# Side-chain swaps in a nanobody modelled against mgp4

The starting design was a nanobody (VHH) that found no reliable placement on its target, GTPase activating protein homolog 4 (mgp4) of Dictyostelium discoideum. All structures and effects on binding below are a prediction model's plausible estimates, and none was measured.

Target sequence: IPIEEIMFKQKSKFPNLDIPYILVLLVNLIKKLDNGMGMKTEGIFRIPGHTSEVNALKKLINEQGEYQFPPDLYSIHPIASLLKLWLREMPQPLIPNYVYDKSLECQSIEEFIVFFKFLPASNQKIITYLAGFLNELVQPDNVVTSKMNLDNVAMVFAPSFLRCDSQDMILANVDREKTLVKLIIEGYLKLS

Starting nanobody: EVQLVESGGGLVQPGGSLRLSCAASGFTFSDYAMGWFRQAPGQEREFVALISWSGGSTDYSDSAKGRFTISRDNAKNTVYLQMNSLKPEDTGVYFCAASRDYYLEGDLYDYWGQGTQVTVSS

Residues were numbered sequentially along each chain, not by an antibody scheme. Each trial was built on and compared with the reference, the best design up to that point.

## Trial 1: p.Leu104Thr/p.Leu108Tyr

With p.Leu104Thr/p.Leu108Tyr, both in CDR3, predicted binding was far stronger. The nanobody took a defined position, with its Thr104 against target Thr51 and its Tyr108 against target Arg88 and Glu89. A small polar residue and an aromatic ring probably suited this polar surface better than two leucines, although their contributions were not separated. Both swaps were carried forward.

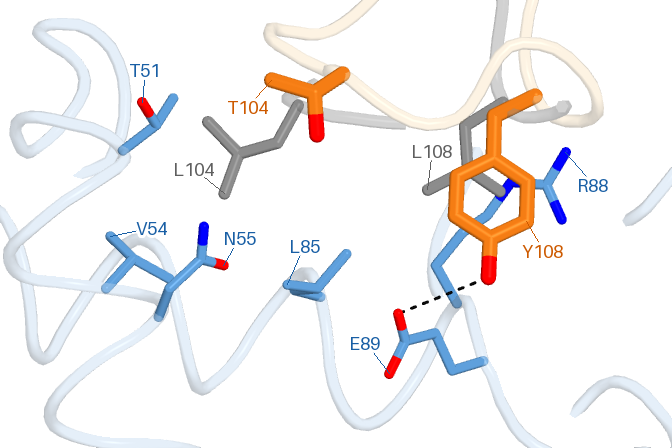
The swaps p.Leu104Thr/p.Leu108Tyr (old side chains gray, new ones orange) beside target residues including Thr51, Arg88 and Glu89 (blue). Only one of the repeated predictions is pictured each time, with dashes for its possible hydrogen bonds; a bond that most other predictions lack is treated as absent in the text.

## Trial 2: p.Leu50Phe/p.Tyr108Phe

The p.Leu50Phe/p.Tyr108Phe variant scored below the reference and was dropped. In CDR2, Phe50 reached target Pro48, whereas leucine had no stable partner, and Phe108 stayed against target Arg88 and Glu89. Binder Trp53 and Tyr102 gained contacts, but Ser52 left target Pro48 and Tyr103 left target Leu85, losses that may have outweighed the gains.

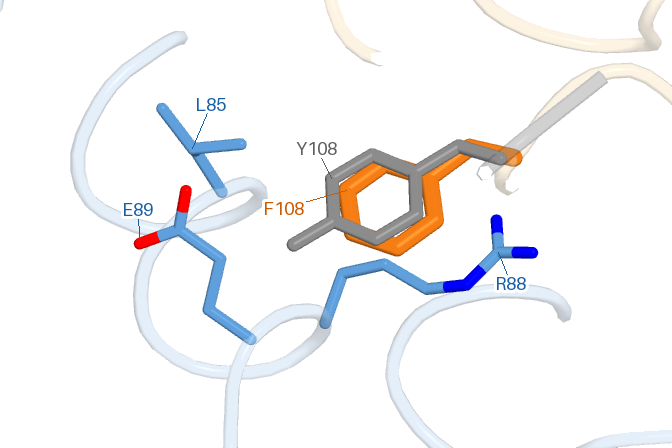
The p.Tyr108Phe swap beside target Leu85, Arg88 and Glu89.

## Trial 3: p.Ser52Thr/p.Tyr108Phe

The pair p.Ser52Thr/p.Tyr108Phe was predicted to diminish binding. Thr52 in CDR2 met target Pro48 as serine had, and Phe108 added target Leu85 to its neighbors. Despite gains by binder Phe27, Trp53 and Tyr102, Arg100 lost target Pro159 and Tyr103 lost target Leu85, suggesting a shift in CDR3. The reference was unchanged.

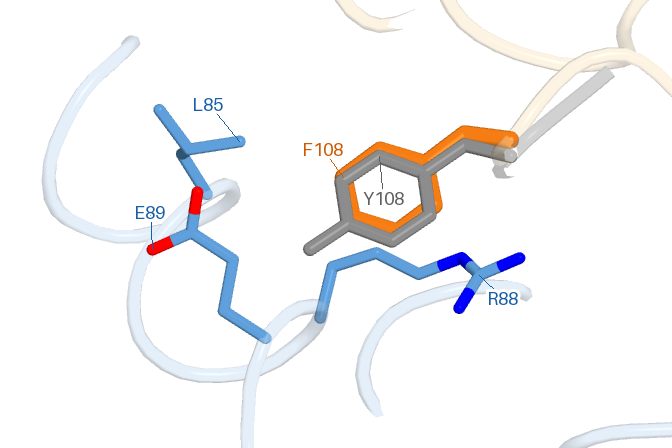
Target Leu85, Arg88 and Glu89 around the p.Tyr108Phe swap.

## Trial 4: p.Tyr32Phe/p.Tyr108Phe

By the score, p.Tyr32Phe/p.Tyr108Phe was inferior, and it was set aside. In CDR1, Tyr32 had only grazed target Leu171 and Val174, whereas Phe32 rested on Leu171, joined by binder Val2 and Tyr111. Position 108 kept its partners. This added nonpolar packing did not explain the decline.

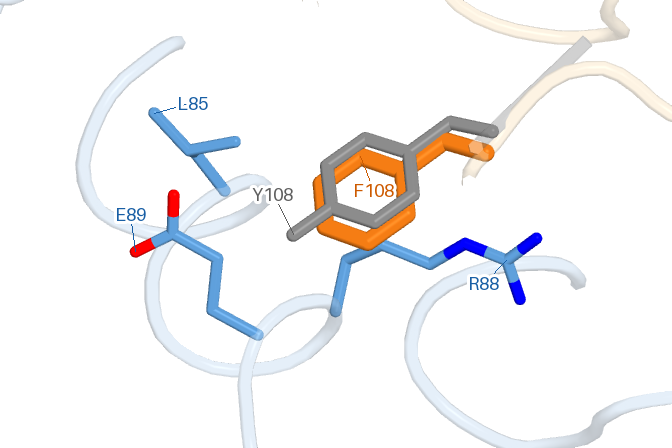
The p.Tyr108Phe swap with target Leu85, Arg88 and Glu89.

## Trial 5: p.Thr28Arg/p.Leu50Phe/p.Ser52Thr/p.Tyr108Phe

Together, p.Thr28Arg/p.Leu50Phe/p.Ser52Thr/p.Tyr108Phe were predicted to boost binding, and all four entered the reference. Binder Phe50 and Thr52 both lay against target Pro48, while Phe108 remained on target Arg88 and Glu89. Binder Val2 and Phe27 gained target Leu171, and Tyr102 hydrogen-bonded to target Ser81, though Arg100 and Tyr103 lost target Pro159 and Leu85, respectively.

Arg28 in CDR1, the only previously untried swap, had no lasting contact, like the threonine before it. Its charge may have helped at a distance, or Phe50 and Thr52 may have worked best as a pair. No single swap could be credited.

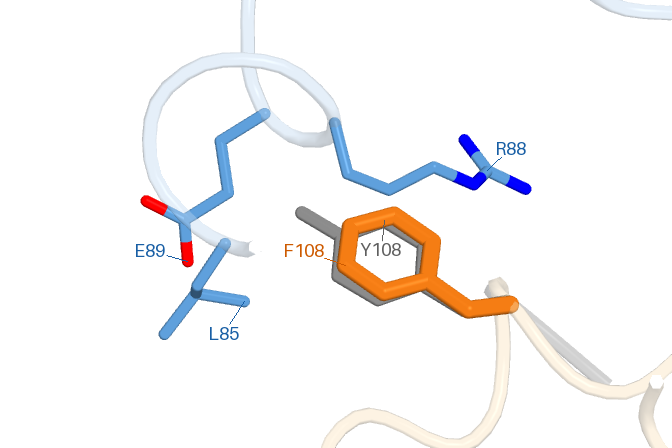
A close view of p.Tyr108Phe near target Leu85, Arg88 and Glu89.

## Trial 6: p.Arg28Thr/p.Tyr103Trp

Predicted binding was weaker after p.Arg28Thr/p.Tyr103Trp, so neither swap was kept. In CDR3, Tyr103 had leaned on target Arg88, and the larger tryptophan also covered Lys84 and Leu85. Neither residue at binder position 28 engaged the target consistently, leaving no clear explanation in the contacts.

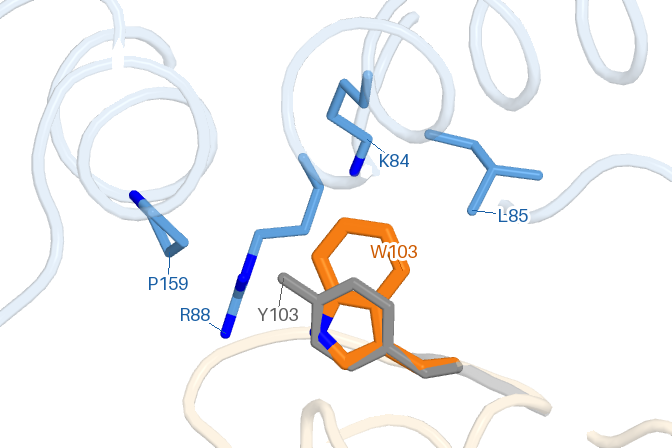
The p.Tyr103Trp swap among target Lys84, Leu85, Arg88 and Pro159.

## Trial 7: p.Phe50Tyr/p.Glu105Gln

The p.Phe50Tyr/p.Glu105Gln variant scored about level with the reference, which was retained. Tyr50 preserved the ring contact with target Pro48, and Gln105 in CDR3 brushed target Leu85 and Glu89, where glutamate had no regular partner. At target Leu171, packing by binder Val2 and Tyr111 gave way to a hydrogen bond from Tyr111 to the backbone. Binder Asp31 also approached the like-charged target Asp175. Gains and losses may have cancelled.

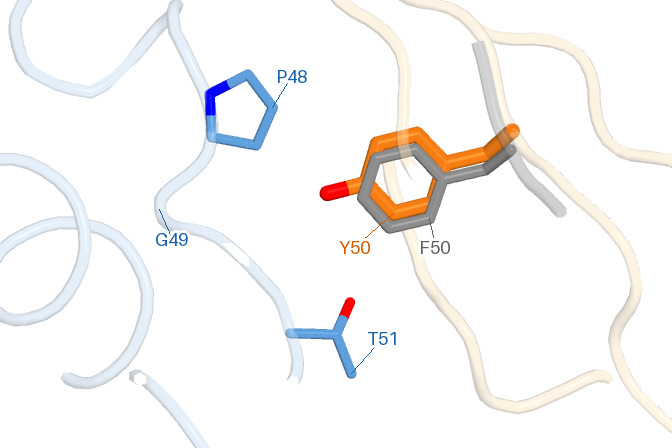
The p.Phe50Tyr swap beside target Pro48, Gly49 and Thr51.

## Trial 8: p.Arg28Thr/p.Phe108Tyr

The double reversion p.Arg28Thr/p.Phe108Tyr scored below the reference and was discarded. Tyr108 kept its packing and added a hydrogen bond to target Glu89, and binder Tyr103 regained target Leu85. Since these changes looked favorable, suspicion fell on the removal of Arg28, shared with trial 6 but not tested alone.

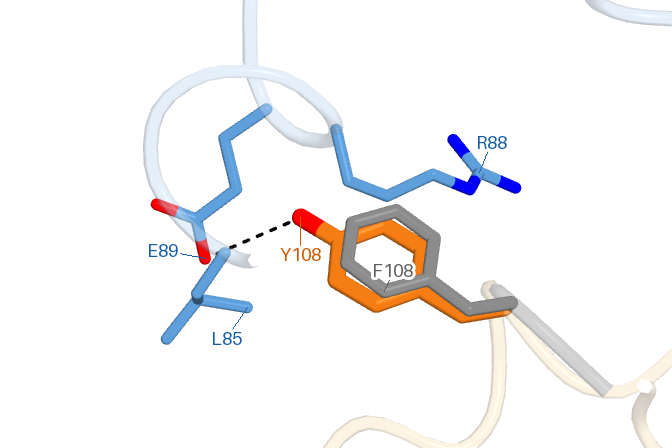
The p.Phe108Tyr swap next to target Leu85, Arg88 and Glu89.

## Trial 9: p.Ser54Asp/p.Gly55Glu/p.Ser57Glu

Three acidic CDR2 swaps, p.Ser54Asp/p.Gly55Glu/p.Ser57Glu, left predicted binding about the same and were not adopted. Glu57 extended serine's contact with target Pro48 to Ile47, and binder Tyr102 settled against target Ser81. At the two previously unengaged positions, Asp54 only skimmed target Arg46 and Glu55 stayed free. The added charges formed no salt bridge, perhaps explaining their lack of effect.

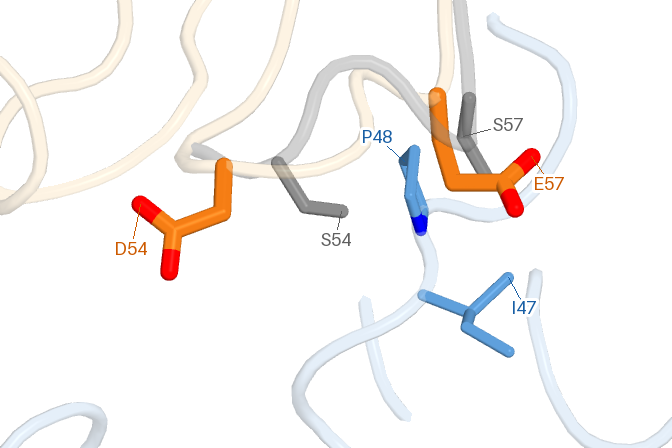
The p.Ser54Asp/p.Ser57Glu swaps with target Ile47 and Pro48.

## Trial 10: p.Ser54Asp/p.Ser57Glu/p.Tyr103Trp

By the score, p.Ser54Asp/p.Ser57Glu/p.Tyr103Trp was comparable to the reference, which stood. Unlike serine, Asp54 formed a salt bridge with target Arg46. Glu57 again spanned target Ile47 and Pro48, Trp103 spread from target Arg88 to Lys84 and Leu85, and binder Arg100 recovered target Pro159. The cost of stripping water from charged groups may have offset these additions.

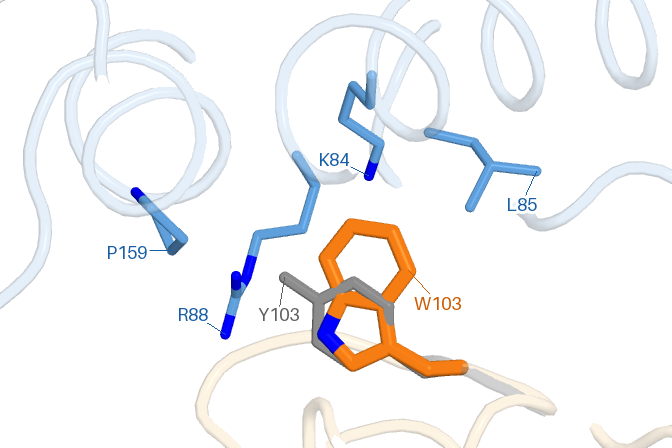
Target Lys84, Leu85, Arg88 and Pro159 around the p.Tyr103Trp swap.

## Trial 11: p.Gly55Ser/p.Ser57Glu

With p.Gly55Ser/p.Ser57Glu, predicted binding was slightly stronger, and this design became the reference. Ser55 hydrogen-bonded to target Arg46, where glycine had made no stable contact. Glu57 formed a salt bridge with the same arginine while lying along target Ile47 and Pro48, and binder Tyr102 packed against target Ser81. Glu57 had brought no gain in trials 9 and 10, so the small benefit plausibly came from Ser55 and Glu57 holding Arg46 together.

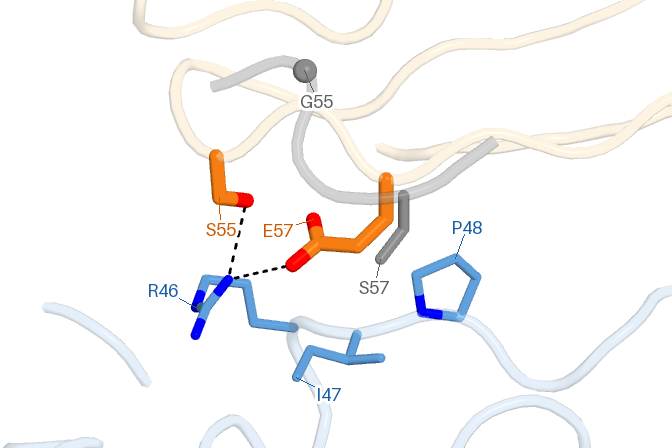
The p.Gly55Ser/p.Ser57Glu swaps beside target Arg46, Ile47 and Pro48.

## Trial 12: p.Phe50Tyr/p.Ser54Asp/p.Glu105Gln

Predicted binding hardly moved with p.Phe50Tyr/p.Ser54Asp/p.Glu105Gln, and the reference was kept. Tyr50 stayed on target Pro48, and Gln105 gained a hydrogen bond to target Glu89. Asp54 formed a salt bridge with target Arg46, but binder Ser55 and Glu57 lost their bonds to it. The arginine appeared simply to have changed partners.

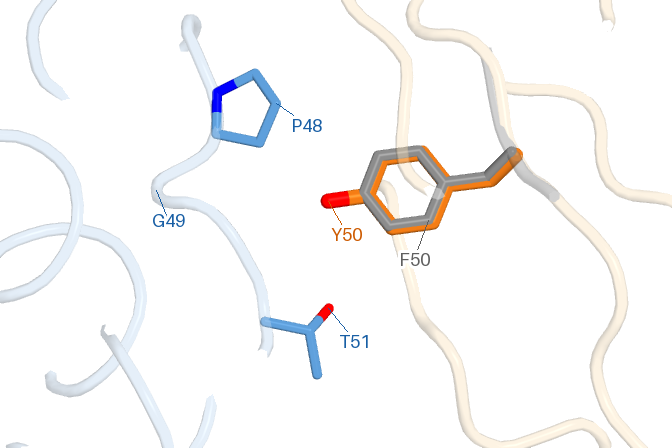
Target Pro48, Gly49 and Thr51 near the p.Phe50Tyr swap.

## Trial 13: p.Tyr111Trp

The single CDR3 swap p.Tyr111Trp scored on a par with the reference and was not carried forward. Tyrosine had rested on target Ile170, and tryptophan reached Leu171 as well. Binder Val2 and Phe27 already covered that leucine, so a larger ring may have had little to add.

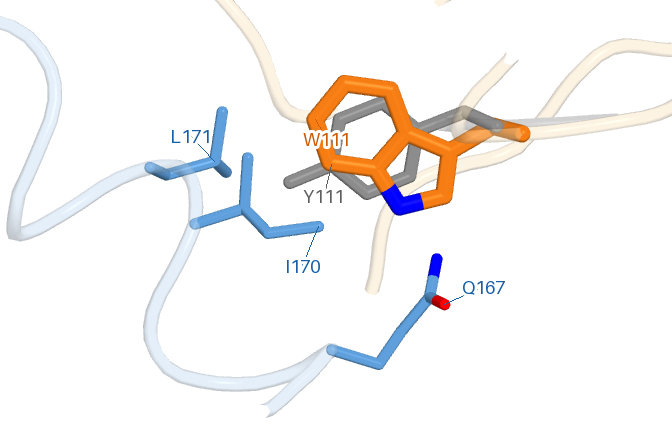
The p.Tyr111Trp swap with target Gln167, Ile170 and Leu171.

## Trial 14: p.Arg28Ile/p.Ser54Asp

The p.Arg28Ile/p.Ser54Asp variant was slightly inferior by the score and was rejected. In the current reference, Arg28 formed a salt bridge with target Asp175, whereas isoleucine found no lasting partner. Asp54 again paired with target Arg46 at the expense of binder Ser55 and Glu57. That exchange had accompanied no decline in trial 12, making the loss of Arg28 the likelier cause.

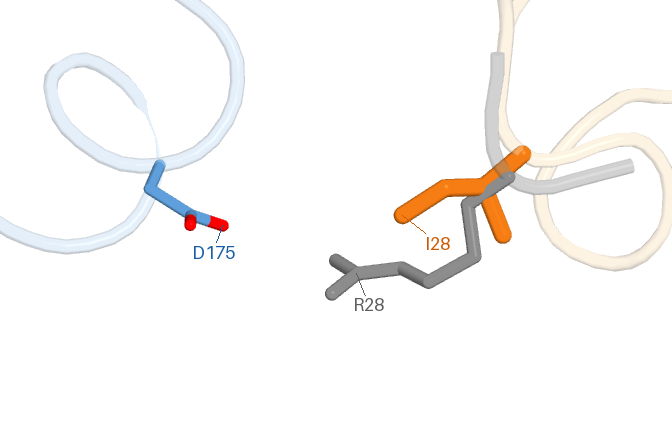
The p.Arg28Ile swap beside target Asp175.

## The final design and what the predictions favored

The best design was that of trial 11, carrying p.Thr28Arg/p.Leu50Phe/p.Ser52Thr/p.Gly55Ser/p.Ser57Glu/p.Leu104Thr/p.Leu108Phe. It scored far above the start, and its interface was predicted with moderate confidence.

Final nanobody: EVQLVESGGGLVQPGGSLRLSCAASGFRFSDYAMGWFRQAPGQEREFVAFITWSSGETDYSDSAKGRFTISRDNAKNTVYLQMNSLKPEDTGVYFCAASRDYYTEGDFYDYWGQGTQVTVSS

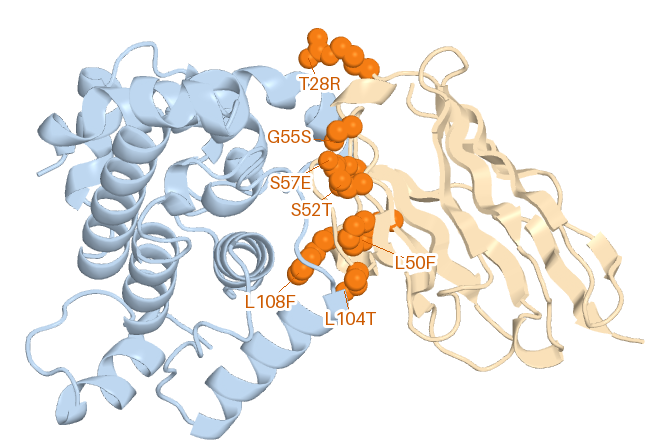
The whole final complex, with the target pale blue, the binder pale orange and side chains that differ from the start as orange spheres.

Unchanged binder residues supplied much of the modelled interface. Arg100 and Asp101 formed salt bridges with target Glu177 and Lys84, respectively, while Asp59, Tyr102 and Asp110 hydrogen-bonded to target Thr51, Ser81 and Gln167. Trp53 lay against target Arg46 and Val156, and Val2, Phe27 and Tyr111 covered the target's nonpolar Ile170 and Leu171 patch.

In CDR3, the predictions favored a small polar residue at 104 facing target Thr51, together with an aromatic ring at 108 over target Arg88 and Glu89. In CDR2, they favored a ring at 50 with threonine at 52 around target Pro48, and serine at 55 with glutamate at 57 for target Arg46. In CDR1, they favored arginine at 28 near target Asp175, as every variant that removed it scored lower. These preferences all came from combined swaps.

Tryptophan at 103 or 111 and an extra acid at 54 added contacts without a predicted gain. The predictions therefore argued against adding bulk for its own sake, crowding target Arg46 with competing acids, or giving up the positive charge at binder position 28.